Changes to a minibinder against a SWIM-type domain-containing protein

The target is a SWIM-type domain-containing protein from a Nitrososphaeria archaeon.

Target sequence: MRMEERLRIKLIVDRNAVKRHIFLPSNIEVWTVVGDECDYLVNEKPLFCTCKDFYYLCLIKKRKRMCYHLKALSLAKRKGKYTTYYFNDEELNLFIKLIFSNLK

Starting binder sequence: NSRAEREANRERAIEQLKEIIAKLEEEERRGEGSEEEQEKREIQILGAKSLLSILENGGVSEEFFDEFERLKERLR

Backbone model:
Amino acid sequence: MRMEERLRIKLIVDRNAVKRHIFLPSNIEVWTVVGDECDYLVNEKPLFCTCKDFYYLCLIKKRKRMCYHLKALSLAKRKGKYTTYYFNDEELNLFIKLIFSNLK
Amino acid sequence: NSRAEREANRERAIEQLKEIIAKLEEEERRGEGSEEEQEKREIQILGAKSLLSILENGGVSEEFFDEFERLKERLR
Repeated sequence: MRMEERLRIKLIVDRNAVKRHIFLPSNIEVWTVVGDECDYLVNEKPLFCTCKDFYYLCLIKKRKRMCYHLKALSLAKRKGKYTTYYFNDEELNLFIKLIFSNLK
Repeated sequence: NSRAEREANRERAIEQLKEIIAKLEEEERRGEGSEEEQEKREIQILGAKSLLSILENGGVSEEFFDEFERLKERLR
């Protein structure tokens, strides 16, 4: 599992699956990690990820401080290996619906 | 684009997010859905509340982060 996790983190970063979303002119910054079935909301302050590993292992069981998505976020930011998208603030409402409502 | 327009857009997003959270919390209280759907809803509520914190604090930019770290240093 540890070696598999390190490989998973590397693959996420190398594929530019870490995305930074900047909303202008407010300068709101939101980060996601692209997954196989959905995008995960990730944040360092407060520390959060919408994945099941974070929920069970970090919040409920408290066996880890960070899931591998959050570790990938940290690595991607240190290496500058992520994609930045720019949006107008008017697009915030749609973005929120896409992340949390599963609207299609 | 004015400061008032930026504030209005953020407030609108905050209000919508609060409505999403309230709807999800009502569904949680009613015990709606399968065990898998209930689990997903709990995660969505927590994620939405985290994003709400970001929106209410004016965003989480590198500038905000730097200010917060300077505050921690002063309190050390």

None of these binders has been made or tested, and every structure and binding effect is a prediction.

The I43L mutant is predicted to engage the target less strongly than the starting design, which serves as the reference. I43, in the binder's second helix, rests against target T50, K52 and Y55. Leucine only moves the branch point, but the complex can no longer be placed with confidence, so the contacts offer no explanation.

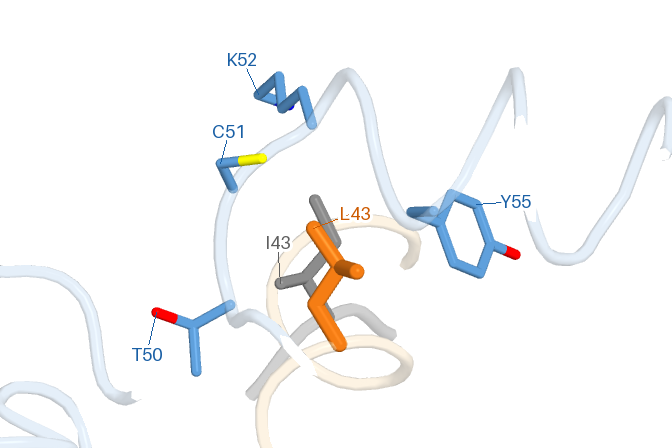
I43L beside target T50, K52 and Y55, with the old side chain gray, the new one orange and target residues blue. The close-ups each come from a single predicted structure, whose polar contacts are dashed; the text follows the consensus of the predictions, so the two can differ.

With Q16R, I43A and L46A together, the binder may well bind less avidly in the prediction. In the reference, first-helix Q16 meets target N93, while I43 and L46 share target Y55 and L46 also covers target F48. The mutant has no reliable pose. Stripping nonpolar surface from these rings is a plausible cost, but the changes cannot be separated.

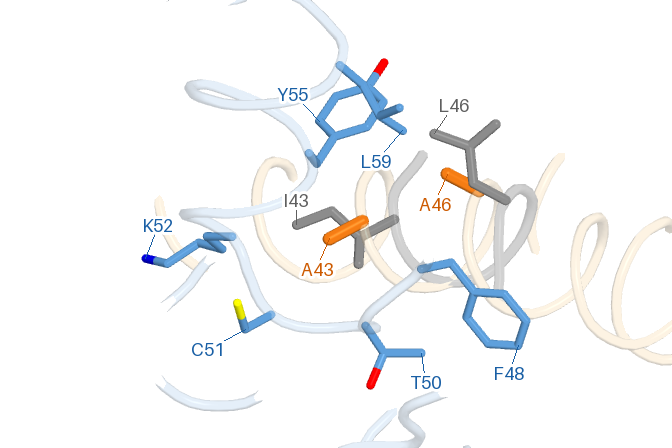
I43A and L46A near target F48, T50, K52 and Y55.

Relative to the reference, G47Q is predicted to bind worse. Second-helix G47 only grazes target L41, F48, T50 and F100, and the glutamine mutant yields no dependable binding geometry. A long polar side chain may fit poorly in this close, largely nonpolar space.

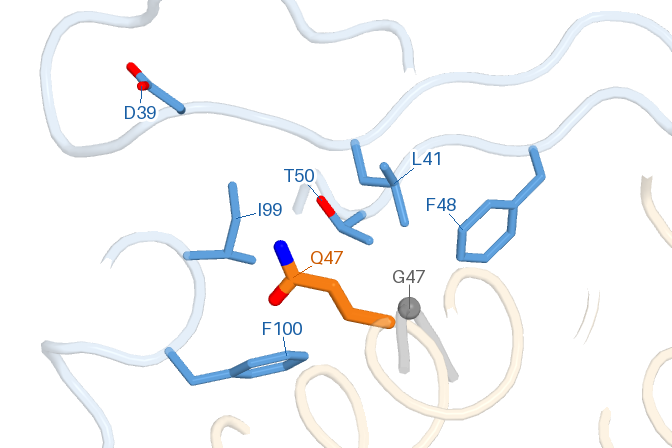
G47Q among target L41, F48, T50 and F100.

As for E39H, the binder ends up with better predicted binding. The second-helix glutamate hydrogen-bonds to target Y56, whereas the histidine lies against target Y55, perhaps a better match of ring to ring. Elsewhere, binder Q16 gains a hydrogen bond to target N93, binder F65 and K72 reach target P46 and L59 respectively, and binder I54 leaves target N43. The benefit may therefore be spread across the interface. This mutant becomes the reference.

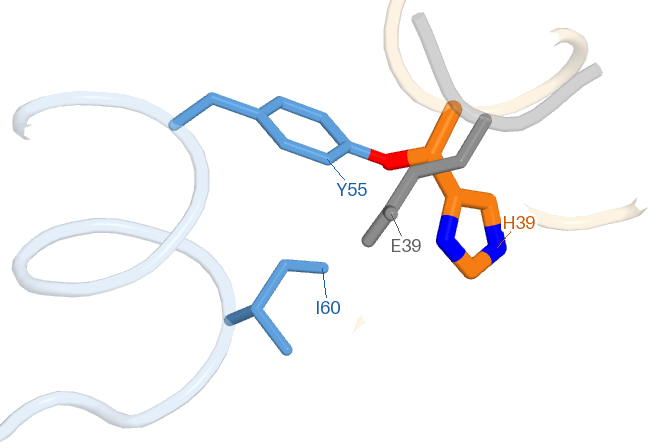
E39H near target Y55 and I60, with the old binder overlaid on the new pose.

The I43M mutant is computed to engage the target less strongly than the reference. Here the isoleucine contacts target Y55, and methionine keeps that contact while extending to target F48 and T50. The added reach does not account for the decline, though a flexible chain may cost more to hold in place.

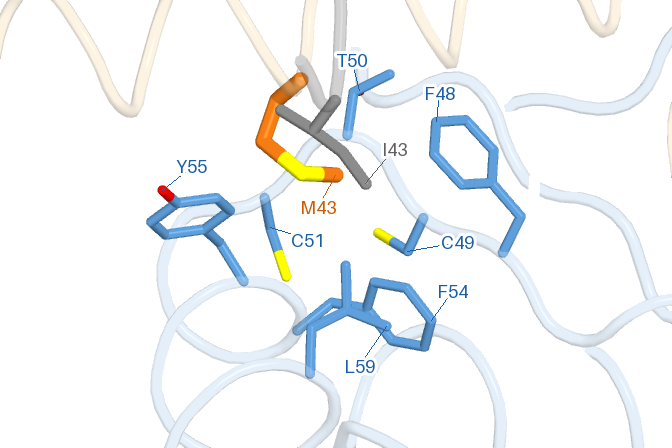
I43M beside target F48, T50 and Y55.

With Q16F, L17I and K40F, the binder is expected to bind more avidly. F16 gives up the glutamine's hydrogen bonds to target N93 but lies along target N93, I96 and K97. I17 keeps the leucine's contacts with target I96 and F100. In the second helix, K40 sits near the like charge of target K52, and F40 replaces that with packing. Binder L55 also picks up target L92. Broader nonpolar contact and relief of repulsion could both help, and no single change can be credited. All three carry forward in the new reference.

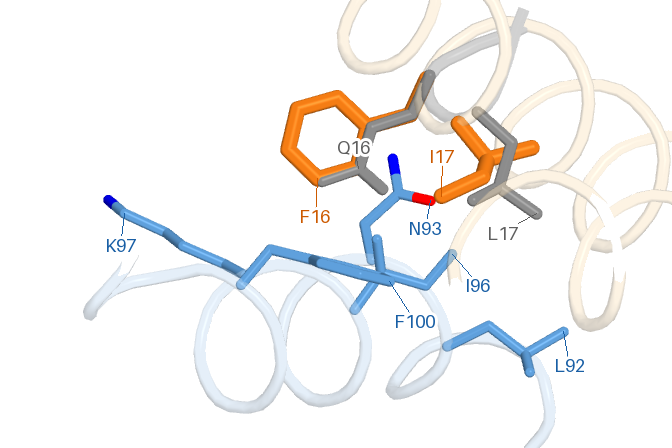
Q16F and L17I along target N93, I96, K97 and F100.

Relative to the reference, A13S probably binds worse, by prediction. First-helix A13 sits against target L92. Serine holds that contact and adds a hydrogen bond to target N93, while binder N9 loses target D89. The new bond may not repay the cost of taking a hydroxyl out of water beside a leucine.

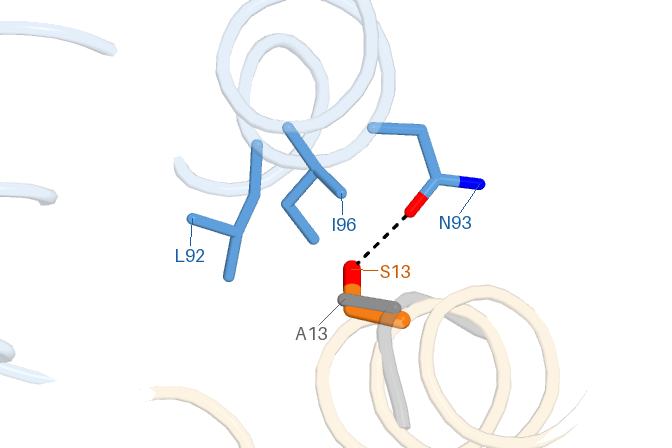
A13S next to target L92, N93 and I96.

As for F16Q, E27Q and G47A together, the modelled binding ends up far worse. Q16 hydrogen-bonds to the backbone of target N93 but lacks the phenylalanine's contact with target K97. Binder position 27 has no lasting contact either way, and A47 presses on target F100, which glycine only brushes. Binder H39, E42 and I43 lose their packing against target Y56, Y55 and T50, respectively. The alanine may push the second helix outward, or the missing ring may matter; this mutant cannot distinguish them.

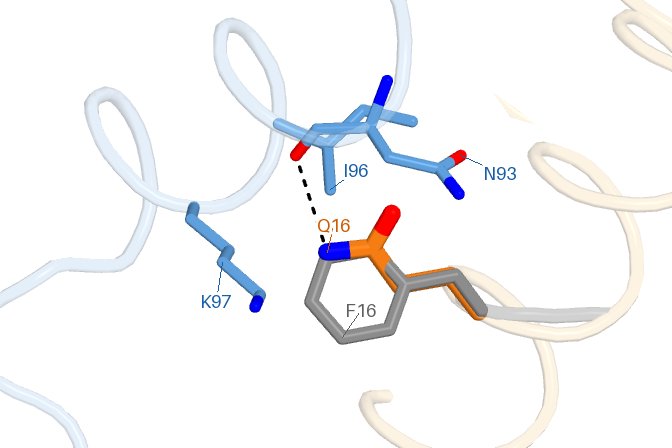
F16Q beside target N93, I96 and K97.

The I43L mutant, now made on the current reference, is predicted to engage the target about as strongly as that reference does. Isoleucine touches target F48, T50, F54 and Y55, while leucine keeps only T50 and Y55, and binder F65 slips off target K45. The cost of this swap seems to depend on the surrounding design. I43 stays.

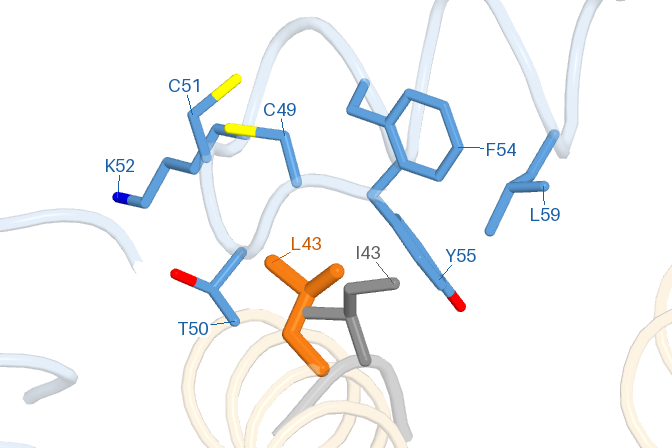
I43L near target T50, F54 and Y55.

With R12I, the binder may well bind less avidly in the model. Both side chains at this first-helix position merely skim target N93, so the contacts leave the result unexplained. In general, isoleucine is less suited than arginine to an exposed helix surface.

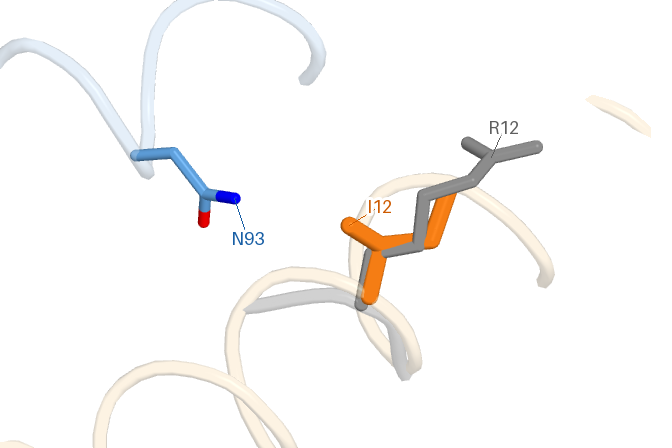
R12I near target N93.

Relative to the reference, R6A is predicted to bind better. Early in the first helix, R6 lies against target P25 and S26, and alanine retains only P25. A small, helix-favoring residue may sit more easily against the proline than a long charged one. The reference now includes A6.

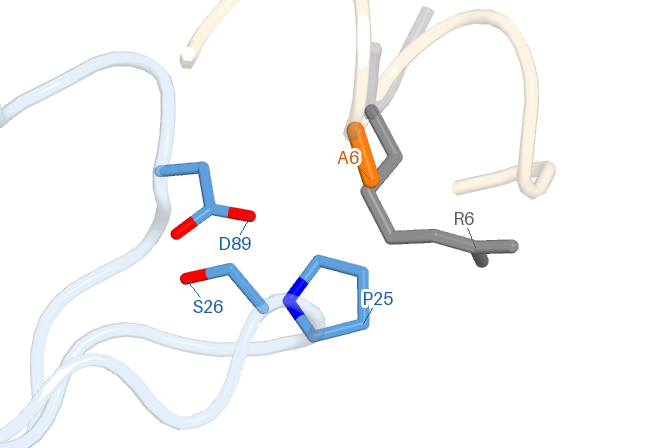
R6A near target P25, S26 and D89.

As for F68W, the binder ends up with far worse computed binding. Third-helix F68 nestles among target P46, F48, F54 and L59, and tryptophan touches the same residues. Binder K72 loses target L59, while binder L51 gains target I96. The larger ring may overfill a hollow that suits phenylalanine and displace its neighbors.

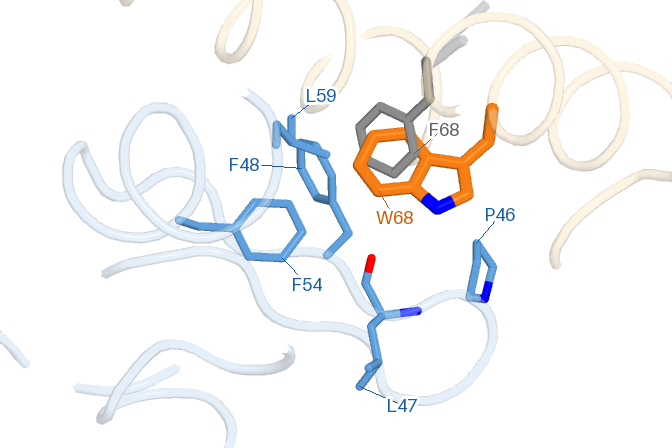
F68W among target P46, F48, F54 and L59.

The A13S mutant, repeated with A6 present, is predicted to engage the target less strongly than the reference. Serine again keeps target L92 and hydrogen-bonds to target N93, this time with no contact lost elsewhere. That points toward the serine itself, which is more polar than alanine and a poorer helix former.

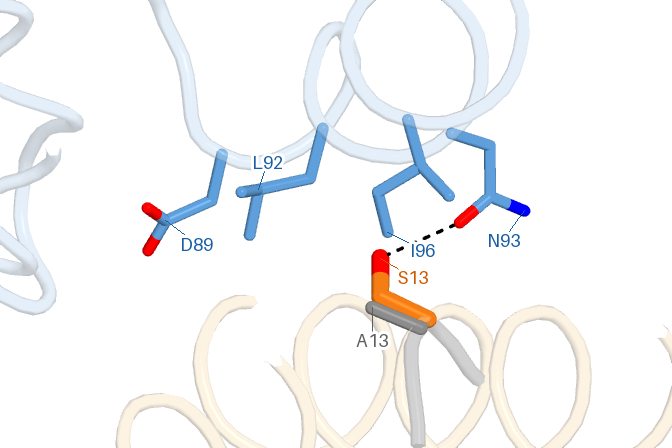
A13S near target D89, L92, N93 and I96.

With F40H, the binder is expected to bind much as before. F40 touches target K52, L103 and K104, while histidine makes no persistent contact. This packing thus seems dispensable, and any earlier benefit from K40F may have come from removing the positive charge. The reference keeps F40.

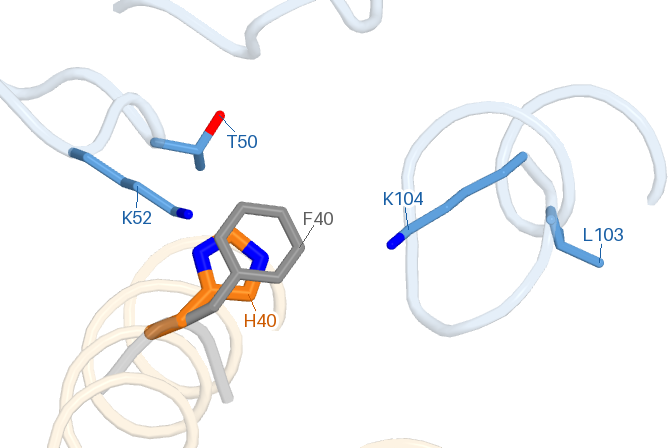
F40H near target K52, L103 and K104.

Relative to the reference, A48K is predicted to bind far worse. Second-helix A48 sits against target F100. Lysine also contacts that ring, and binder L51 now joins it, so the contacts alone do not explain the drop. The likely problem is a long, charged side chain in a tight nonpolar spot.

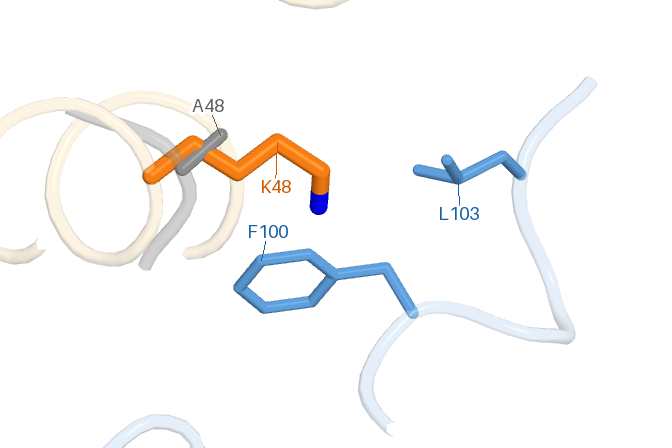
A48K beside target F100 and L103.

As for S50L, the binder ends up binding better in the prediction. The second-helix serine scarcely reaches target L41 and F48, whereas leucine settles against both and against target N43. Filling this mostly hydrophobic gap apparently outweighs the loss of binder R10's contact with target I28 and of the salt bridge between binder E36 and target K52. This mutant is the new reference.

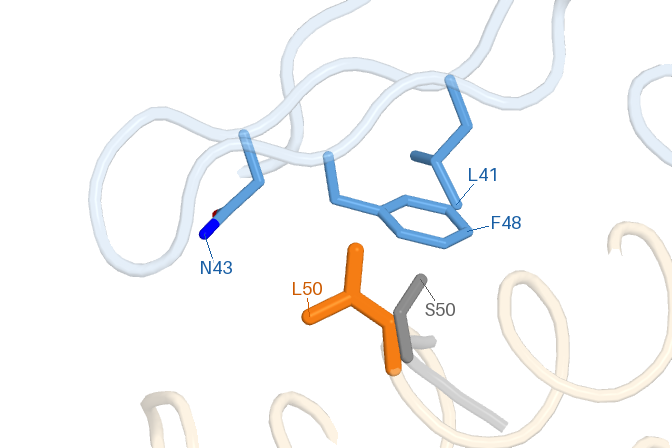
S50L beside target L41, N43 and F48.

The E42L mutant is computed to engage the target far less strongly than the reference. Second-helix E42 both lies against target Y55 and hydrogen-bonds to it. With leucine, the binder's placement becomes uncertain. Leucine cannot make that bond, which suggests that the polar link helps position the helix.

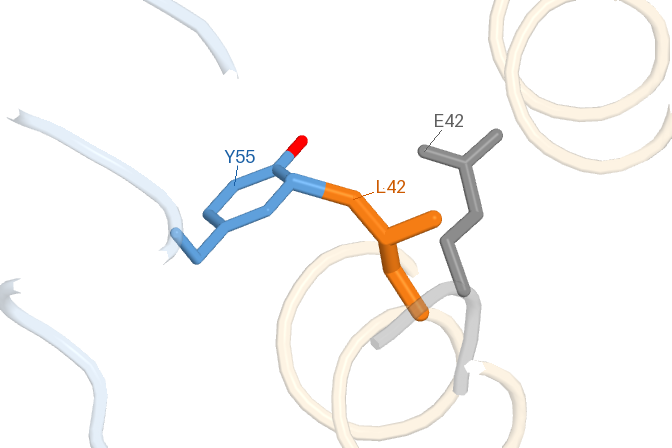
E42L next to target Y55.

With F65L, the modelled binder may well bind just as before. Third-helix F65 covers target K45 and P46, and leucine keeps only P46. Binder Q44 gains a hydrogen bond to the backbone of target T50, while binder E42 and F64 lose packing on target Y55 and P46, respectively. An aromatic ring seems optional here, but F65 is retained.

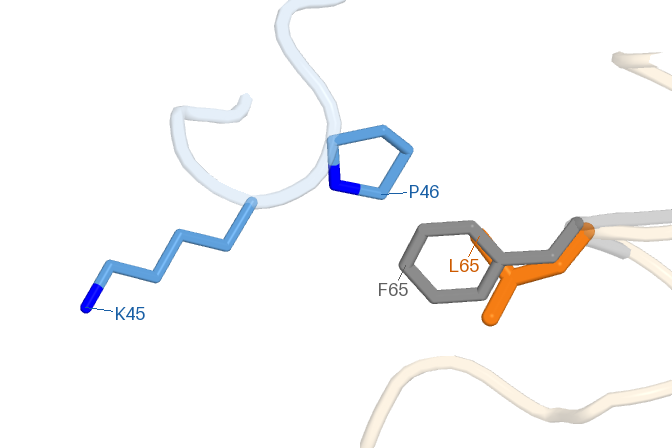
F65L beside target K45 and P46.

Relative to the reference, Q44I is predicted to bind far worse. Second-helix Q44 lightly touches target F100 and L103. Isoleucine contacts both more closely, but binder I20 loses target L103. The branched side chain may crowd out existing packing, and it cannot form the hydrogen bond that glutamine makes in the F65L mutant.

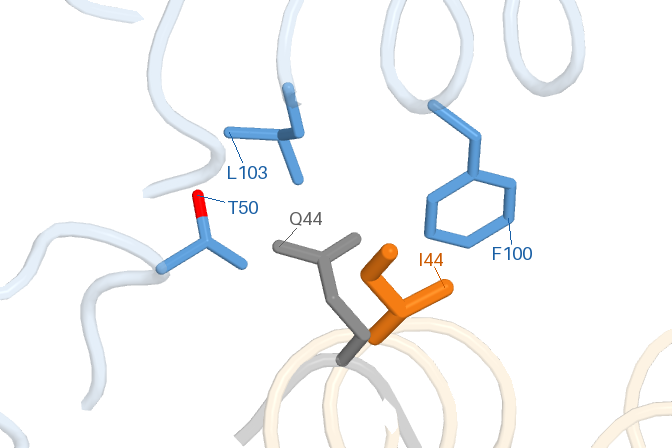
Q44I near target T50, F100 and L103.

The best design overall is the S50L reference, carrying R6A, Q16F, L17I, E39H, K40F and S50L. It is predicted to bind far better than the starting design, with a confidently modelled interface.

Final binder sequence: NSRAEAEANRERAIEFIKEIIAKLEEEERRGEGSEEEQHFREIQILGAKLLLSILENGGVSEEFFDEFERLKERLR

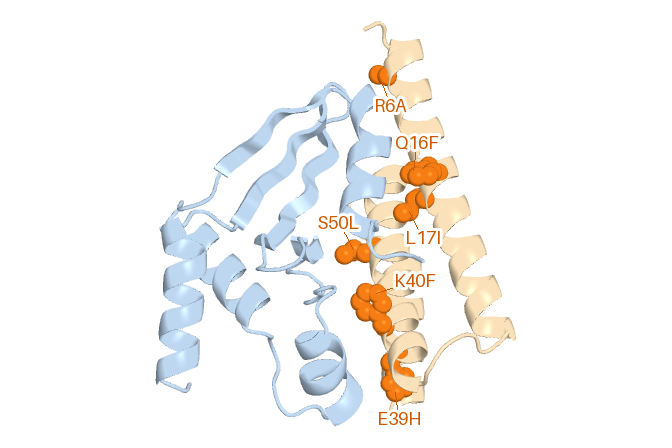
The final complex, with the target pale blue, the binder pale orange and side chains that differ from the start as orange spheres.

For this target, the predictions favor closely fitted nonpolar contact over two main surfaces. One is the target helix bearing L92, I96 and F100, met by alanines at binder 13 and 48 and by F16 and I17, a pair whose individual value is unresolved. The other runs from target L41 through P46 and F48 to Y55 and L59. It favors leucine at binder 50, isoleucine at 43 (leucine is comparable in a later design) and phenylalanine at 68. Target Y55 and Y56 call for polar partners too: glutamate at binder 42 and histidine at 39. Toward the edges, alanine suits binder 6, position 40 accepts phenylalanine or histidine beside target K52, and position 65 accepts phenylalanine or leucine.

The predictions argue against added bulk at binder 47, 48 and 68, serine at 13, methionine at 43, and hydrophobic replacements like those tried for R12, E42 and Q44. An extra contact or hydrogen bond is not enough by itself: added nonpolar bulk seems to pay where it fills a gap, as at binder 50, and to cost where the fit is already close.